# An antibody Fv against the C-terminal tail of a DUF2237 protein

The surface covered by this antibody Fv lay mostly along the C-terminal end of a bacterial DUF2237 domain-containing protein. There, a helix gave way to a loop rich in aspartates and hydrophobic residues, beside a small, largely nonpolar patch from earlier in the chain. All complex structures were predicted, and effects on binding were judged by scoring their interfaces, with nothing measured.

Target sequence: MPERTPDRGRDRGRDRNVLGGPLEECGTDPLTGFYRDGCCTTGDADLGRHTICAVVTAEFLQHQRSIGNDLSTPAPHFRFPGLKPGDRWCVTAANWLRAHQDGFAAPVVLAATHQRTLDVVPLEVLESYAVDVPDDLAGL

Starting Fv: VH: QVQLQQSGPDVVRPGVSVKISCKGSGYTFTDSNMHWVKQSHAKSLEWIGVIDIEKDEIKYNQKFKGKAAITVDKSSSTAYLELARLTSEDSAIYYCASVITETRGIYWGQGTSVTVSS VL: DIVLTQSPATLSVTPGDSVSLSCRASQTVYFQFHWYQQKSHESPRLLIKYGFMSASGIPSRFSGSGSGTDFTLSINSVETEDFGMYFCQQLKGLPRTFGAGTKLELK

Predicted starting complex, target first:
């Protein structure tokens, strides 16, 4: 979602990911985040809660278009470059949850997913899609 | 450079135990999970279990409970797999595989052949 | 246990051919799924992680697709060093399980 210039006064060192650690960068190419700073930070101005760091897939992008959320077409007015499969992007928690319910959710980077996501999506659901942090004893 | 060096081949008689070692180097050993995998014949891979080395927490494939024991020596950066009461069904190549927590890199040892013969 | 079924068991090709290997899970594993290559007398080598992500150092001719229960490994323009066994593995559930493998061999 295209947004205004990031708030220079925001304390980014206090944002937490869904694992309770410091919120990590999601991606800079394309440059993502509600504040276009590469992080899935959120605040009162972020009504959509762009808190999930997703690795978008062709299926996810197609699903999002089908529900009226076109993530593929550039929108330069809003500093939105259009996404391709493999791009990391801070997507809205509600739209990601719809994709999950419909069977088209994208993988997520848990360390870069803001803890406020847990207001919308349970951690165990997010963990099923994680590509960065193994669950307990995971990885092989 | 991450390396997992396993102990050499064992040829043993039925009924005895064998202990396979796996020494990790080139990374922080305790910030990893160590898995063990059995390969019987050229194609069959079976997961034996895993230890979270920092927490000393172990999970086994139920099939290998009572057969396999996973231990670690943190001071020597070495994991061990002990196989008890060996039979011909235990003849296989055994691999250790480390998953490094920070990088999520997956690294395999070279394998240890165990041959059980009477 | 989550069962992984690989097909075909053997795939005979000439270098330069493009091929696809299939792996089906008995229940959804979402993206918790890896592909491994194992050449003769070697340990397994991680090839594709999480269904679609290339592991470090893997040539671009290898790609993965799929999610949930149906996964495909594609090799575009097979090279002679690609012959060997290919295994799929799920990491959604315990115990971790592997497919029986597909042998890629020279025709």

Binder residues are marked HC (heavy chain) or LC (light chain), and unmarked residues belong to the target. Numbering is sequential along each chain and follows no antibody scheme. Each mutant was built on the running best and compared with it.

## The light chain at the helix and neighboring patch

The first mutant combined LC Y30W with LC M53I. In the starting design, the tyrosine rested against S128 and Y129, and the methionine against V131. The pair was predicted to diminish binding and was dropped. No reliable pose emerged, so the contacts could not show which replacement was responsible.

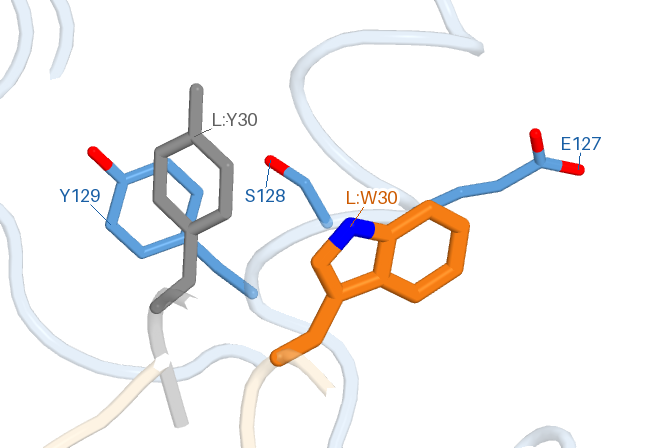
LC Y30W beside target E127, S128 and Y129, with the old side chain in gray, the new one in orange and target residues in blue. Here and below, any dashes link polar atoms that lie close in one sampled model; the description keeps to bonds found in a majority of the models.

Next came HC E57N, HC R104G, LC Y30P and LC F52V. HC E57 had no regular partner, while HC R104 lay against D132 and P134 and hydrogen-bonded to the D132 backbone. LC Y30 covered S128 and Y129, and LC F52 covered V55 and P107. This set was predicted to destabilize the complex and was discarded. Its binding geometry was uncertain, although shrinking several contacting side chains plausibly removed useful packing.

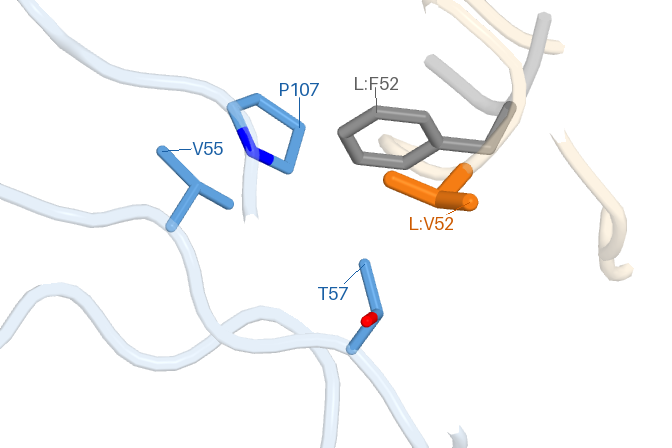
LC F52V with target V55, T57 and P107.

LC Q32K and LC K92F were then made together. The glutamine had hydrogen-bonded to the backbone of S128 and A130, and the lysine had only grazed S128. The mutant was predicted to boost binding and became the running best. LC K32 bonded to the E127 and A130 backbone and formed a salt bridge with D135. LC F92 brushed D135, and the bridge from HC K59 to D136 disappeared. A lysine suits the exposed carbonyls at a helix end, especially with an aspartate nearby, but neither replacement was tested alone.

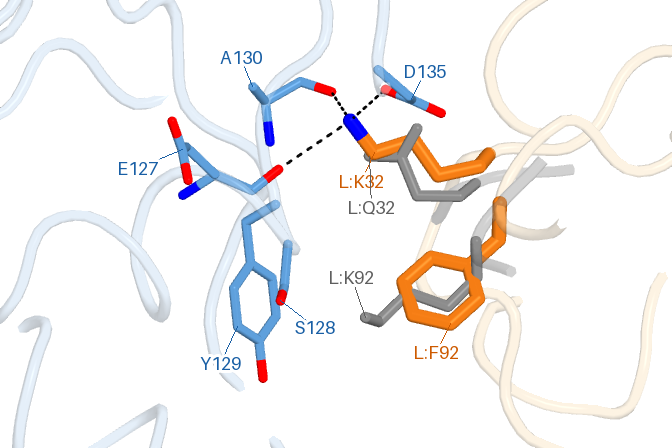
LC Q32K and LC K92F with target E127, S128, A130 and D135.

## Contacts from both chains along the tail and helix

HC E57N was tried by itself, at a CDR-H2 glutamate that now lightly touched L137 and L140. Predicted binding stayed about the same, and the glutamate was retained. The asparagine found no lasting contact. HC K59 regained its bridge to D136 while HC N33 lost its packing on L137, changes that may have offset each other.

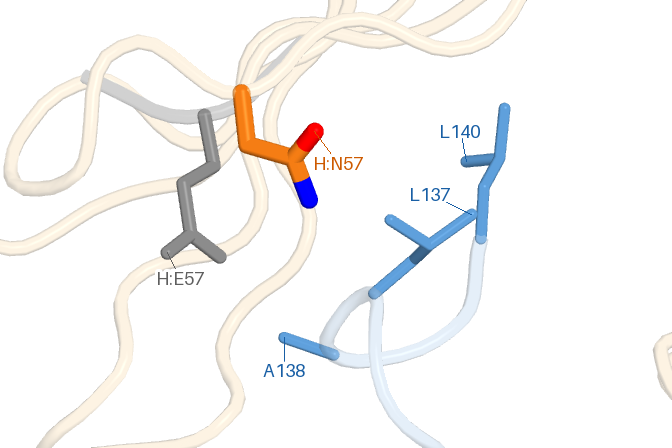
HC E57N near target L137, A138 and L140.

Another mutant paired HC R104W with LC F31M. The arginine now only skimmed D132, whereas the phenylalanine sat against T57, P107 and Y129. The combination was predicted to diminish binding sharply and was rejected. It could not be placed on the target with confidence. A flexible methionine may have been a poor substitute for a flat ring between proline and tyrosine, though the bulky tryptophan could also have interfered.

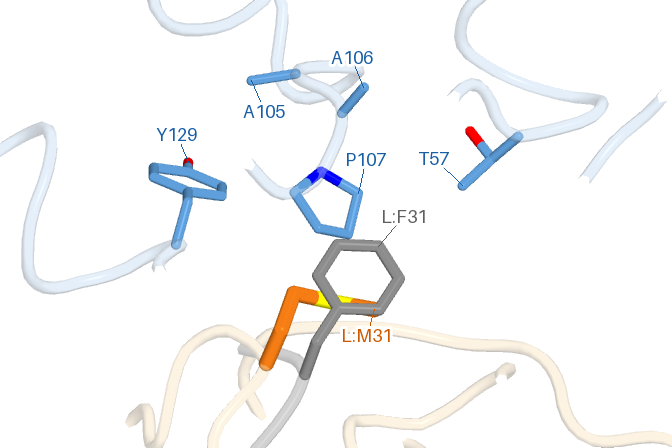
LC F31M with target T57, P107 and Y129.

LC Y30N changed only the CDR-L1 tyrosine lying on S128 and Y129. This replacement was predicted to stabilize the complex and was carried forward. The asparagine kept contact with Y129 and added a hydrogen bond to the S128 backbone, while LC K32 gained packing on S128. A short amide apparently suited the polar end of the helix better than a large ring did.

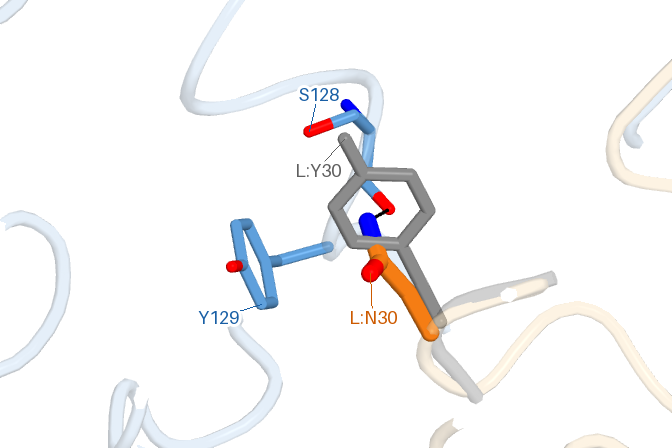
LC Y30N beside target S128 and Y129.

## Around the middle of the tail

HC N33P was combined with LC Y50S. The asparagine had made glancing contact with D136 and L137, and the tyrosine had leaned on V131 while hydrogen-bonding to the V133 backbone. The pair was predicted to destabilize the complex severely, so the running best stood. HC P33 packed against L137 and LC S50 still met V131, but the bond to V133 was gone. Serine probably could not carry its hydroxyl far enough, although proline may also have strained CDR-H1.

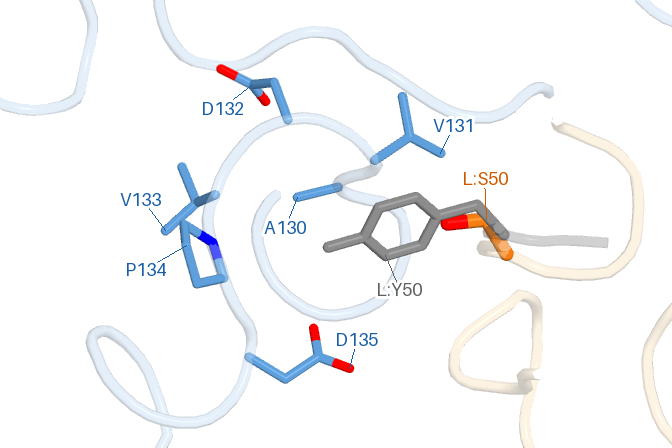
LC Y50S along target A130 to D135.

The following mutant carried LC K32R and LC L91I. The lysine had engaged S128, the E127 and A130 backbone and the charge of D135, while the leucine lay against D135. Though chemically conservative, these replacements were predicted to diminish binding greatly and were not kept. No dependable pose was available to explain this. The wider guanidinium group or the β-branched isoleucine may have fitted poorly around D135.

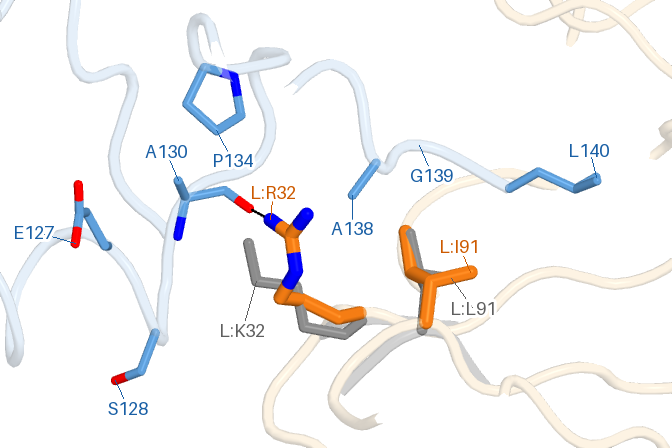
LC K32R and LC L91I with target E127, S128, A130, P134 and L140.

In CDR-L3, LC L91P replaced the same leucine next to D135, and LC L94E replaced one with no consistent target contact. A large destabilization of the complex was predicted, and both leucines stayed. The proline touched L140 instead of D135, and the glutamate found no partner. Proline may have reshaped the loop, and extra negative charge was perhaps unwelcome near an acidic tail.

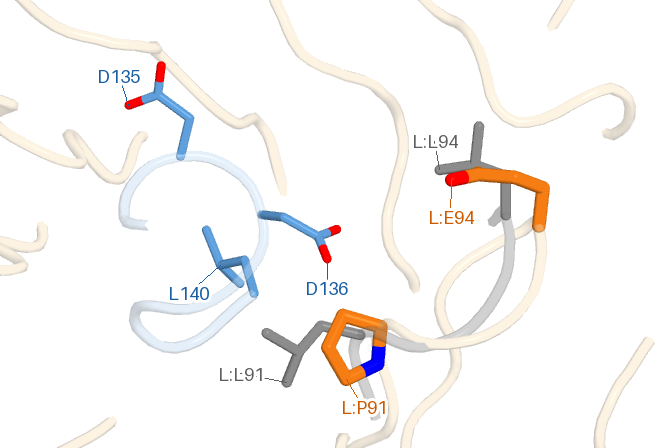
LC L91P and LC L94E with target D135, D136 and L140.

## The P107 patch and the heavy-chain loops

HC V50R, HC K59M and HC V99Y came with LC F52I. The first two positions had no persistent contact, HC V99 just reached P134, and LC F52 lay across V55 and P107. The mutant was predicted to diminish binding and was set aside. It did gain contacts: HC R50 formed a salt bridge with D136, HC Y99 met P134 and G139, and HC N33 met A138. However, LC I52 held only V55, so poorer coverage of the patch may have outweighed those additions.

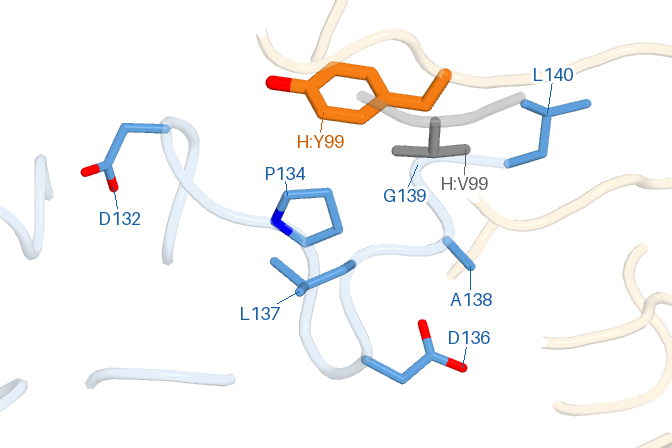
HC V99Y with target P134, D136, G139 and neighboring tail residues.

LC F52I was then tested alone, again removing the ring from V55 and P107. It too was predicted to destabilize the complex, leaving the phenylalanine in place. This time the isoleucine touched both residues, so a lost partner did not explain the result. A broad aromatic face probably matched this patch better than a branched aliphatic group.

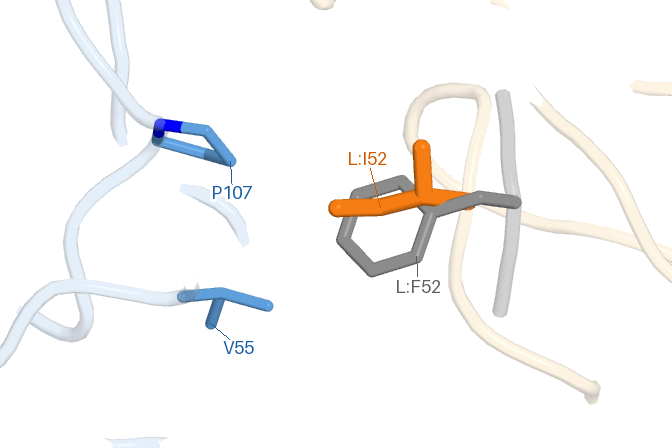
LC F52I against target V55 and P107.

The next set comprised HC V50S, HC D52A, HC R104F and LC F31G. HC V50 had no steady partner, HC D52 grazed L137, HC R104 now formed a salt bridge with E24, and LC F31 contacted T57, P107 and Y129. These replacements were predicted to diminish binding steeply, and none was adopted. The pose was unresolved. Losing the LC F31 ring was a plausible cause, but both mutants that removed it also put an aromatic residue at HC 104, so the effects could not be separated.

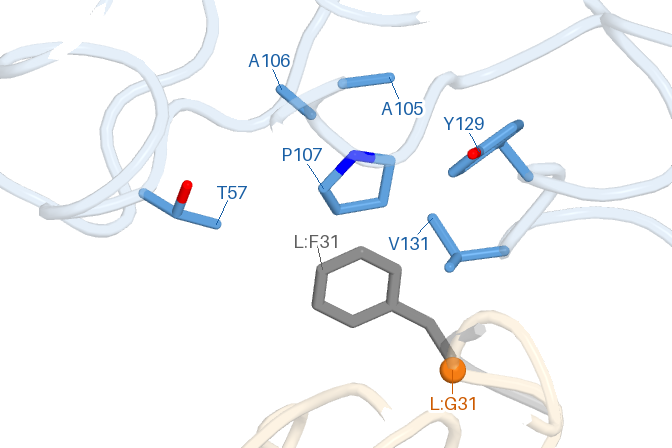
LC F31G, laid onto the earlier design's pose, with target T57, P107 and Y129.

## The tail between the heavy and light chains

HC A97D and LC F92L changed an alanine that by now had no regular contact and a phenylalanine that brushed S128. Together they were predicted to boost binding, giving a new running best. The pose shifted, LC L92 settled against S128, and HC N33 and HC H35 gained hydrogen bonds to D135. HC D97 did not itself engage the target, so the benefit may have come through the rearrangement, with neither replacement clearly responsible.

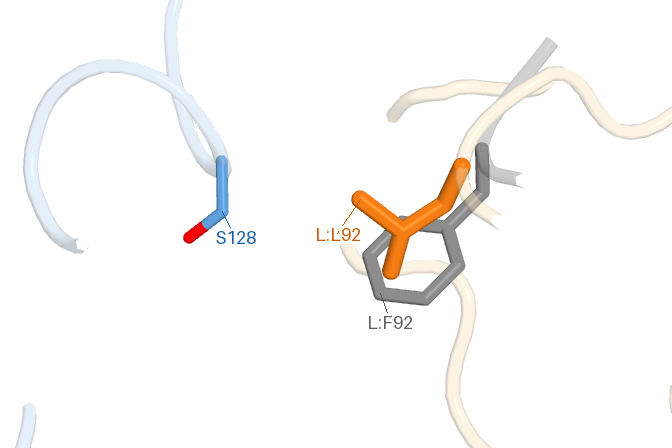
LC F92L beside target S128.

On that background, HC N33Y, HC R104L and HC G105K were combined with LC L92F. HC N33 had bonded to D135, HC R104 had lightly touched E24, D132 and P134, HC G105 had no stable contact, and LC L92 had rested on S128. The mutant was predicted to stabilize the complex, and all four replacements were carried forward.

The pose moved again. HC Y33 lay against P134, D136 and L137, and HC L104 against D132, V133 and P134, while HC K105 stayed unengaged. LC F92 packed against L140, and their backbones hydrogen-bonded. HC H35 switched its bond from D135 to D136, which also met HC V50, while HC K59 let go of L140 and HC V99 of P134. Broader nonpolar packing along the tail probably helped, although the credit belonged to the whole set.

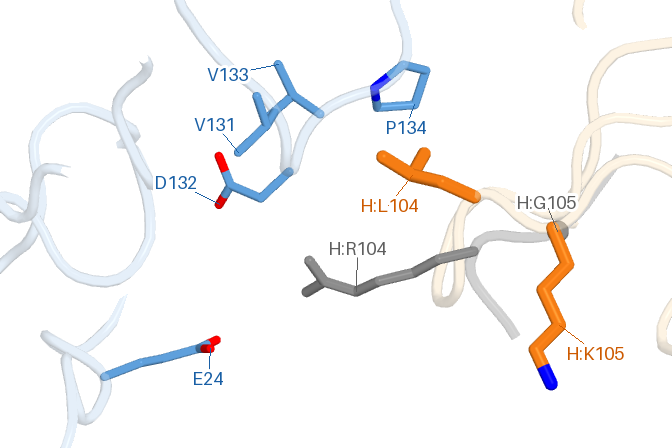
HC R104L and HC G105K with target E24 and V131 to P134.

HC Y33F, HC L104G, LC N30Y and LC F92R followed. The old heavy-chain residues had covered D132 to P134, D136 and L137, while LC N30 bonded to S128 and touched Y129, and LC F92 held L140. The changes were predicted to diminish binding and were dropped. HC F33 lost P134, which HC G104 only skimmed. LC Y30 kept Y129 without bonding to S128, and LC R92 left L140 to bond with S128. Thinner packing on the tail and the loss of the LC N30 bonds likely both contributed.

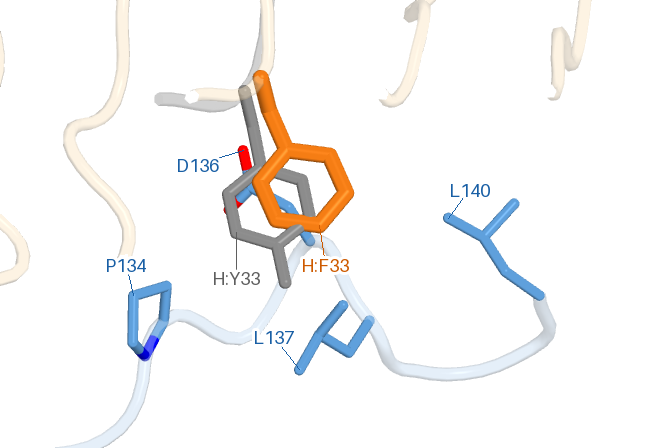
HC Y33F with target P134, D136, L137 and L140.

HC E57R was joined by LC Y50M, LC F92V and LC L94I. Beforehand, HC E57 touched L137, and LC Y50 lay on V131 and hydrogen-bonded to D135. LC F92 held L140, and LC L94 covered A138 and G139. This mutant was predicted to destabilize the complex greatly and was rejected. Of the new residues, only LC M50 kept a steady contact, with V131. HC Y33 also lost L137 and HC H35 lost D136, suggesting a broad loosening of the tail that a new bond from the LC G66 backbone to target E59 could not offset.

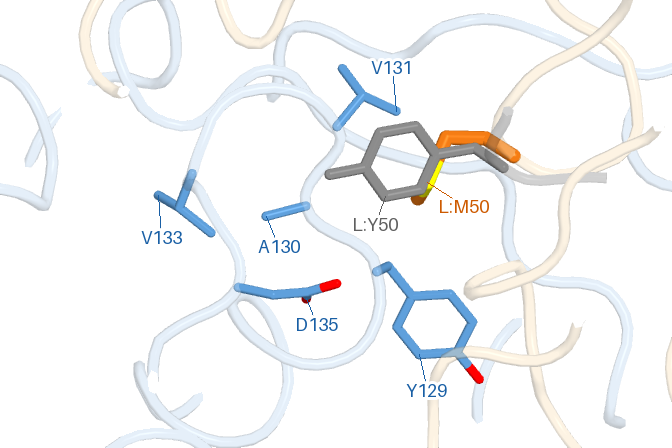
LC Y50M with target Y129, V131, V133 and D135.

HC E102S replaced a CDR-H3 glutamate that had no sustained contact with the target. It was predicted to leave binding essentially unchanged, and the running best was retained. The serine found no partner either, consistent with a position outside the interface.

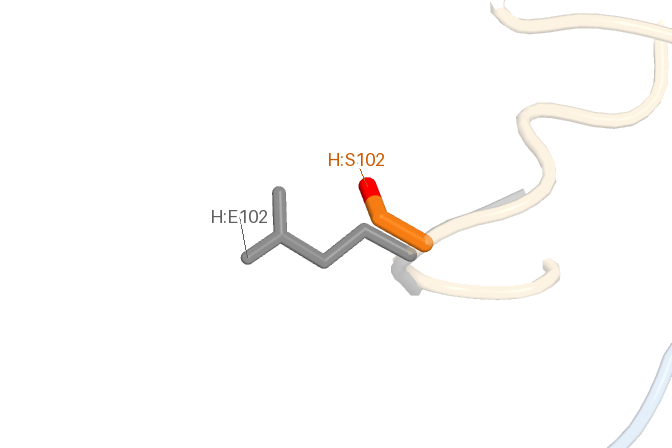
HC E102S, with no target residue close enough to be drawn.

## The interface as a whole

The best design overall carried HC N33Y, HC A97D, HC R104L and HC G105K, along with LC Y30N, LC Q32K and LC K92F. Together these were predicted to boost binding greatly over the starting Fv, and the interface was modelled with confidence.

Final Fv: VH: QVQLQQSGPDVVRPGVSVKISCKGSGYTFTDSYMHWVKQSHAKSLEWIGVIDIEKDEIKYNQKFKGKAAITVDKSSSTAYLELARLTSEDSAIYYCDSVITETLKIYWGQGTSVTVSS VL: DIVLTQSPATLSVTPGDSVSLSCRASQTVNFKFHWYQQKSHESPRLLIKYGFMSASGIPSRFSGSGSGTDFTLSINSVETEDFGMYFCQQLFGLPRTFGAGTKLELK

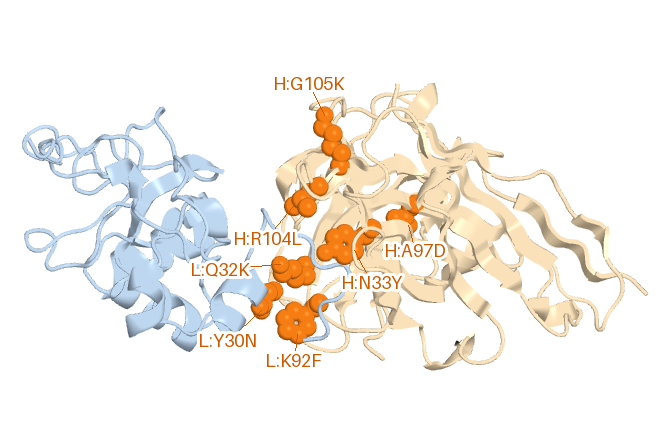
The whole final complex, with the target in pale blue, the binder in pale orange and side chains that differ from the start as orange spheres.

At the helix end, the predictions favored hydrogen-bond donors: a small amide at LC 30 for S128, and a lysine at LC 32 reaching D135 and the E127 and A130 backbone. Nearby they favored aromatic rings, with LC F31 and LC F52 around P107, and LC Y50 lying on V131 while bonding to the tail. The evidence was cleanest for LC N30 and LC F52, where single replacements isolated the effect.

Along the tail, the favored design used HC Y33 and HC L104 around P134, and hydrophobic LC F92 and LC L94 over A138 to L140. HC H35 bonded to D136, while HC K59 and LC R96 held the tail's backbone. The predictions disfavored mutants that removed the light-chain rings at 31, 50 or 52, disturbed LC K32 or LC L91, or put glycine or an aromatic residue at HC 104, though most of those replacements were tested only in combination.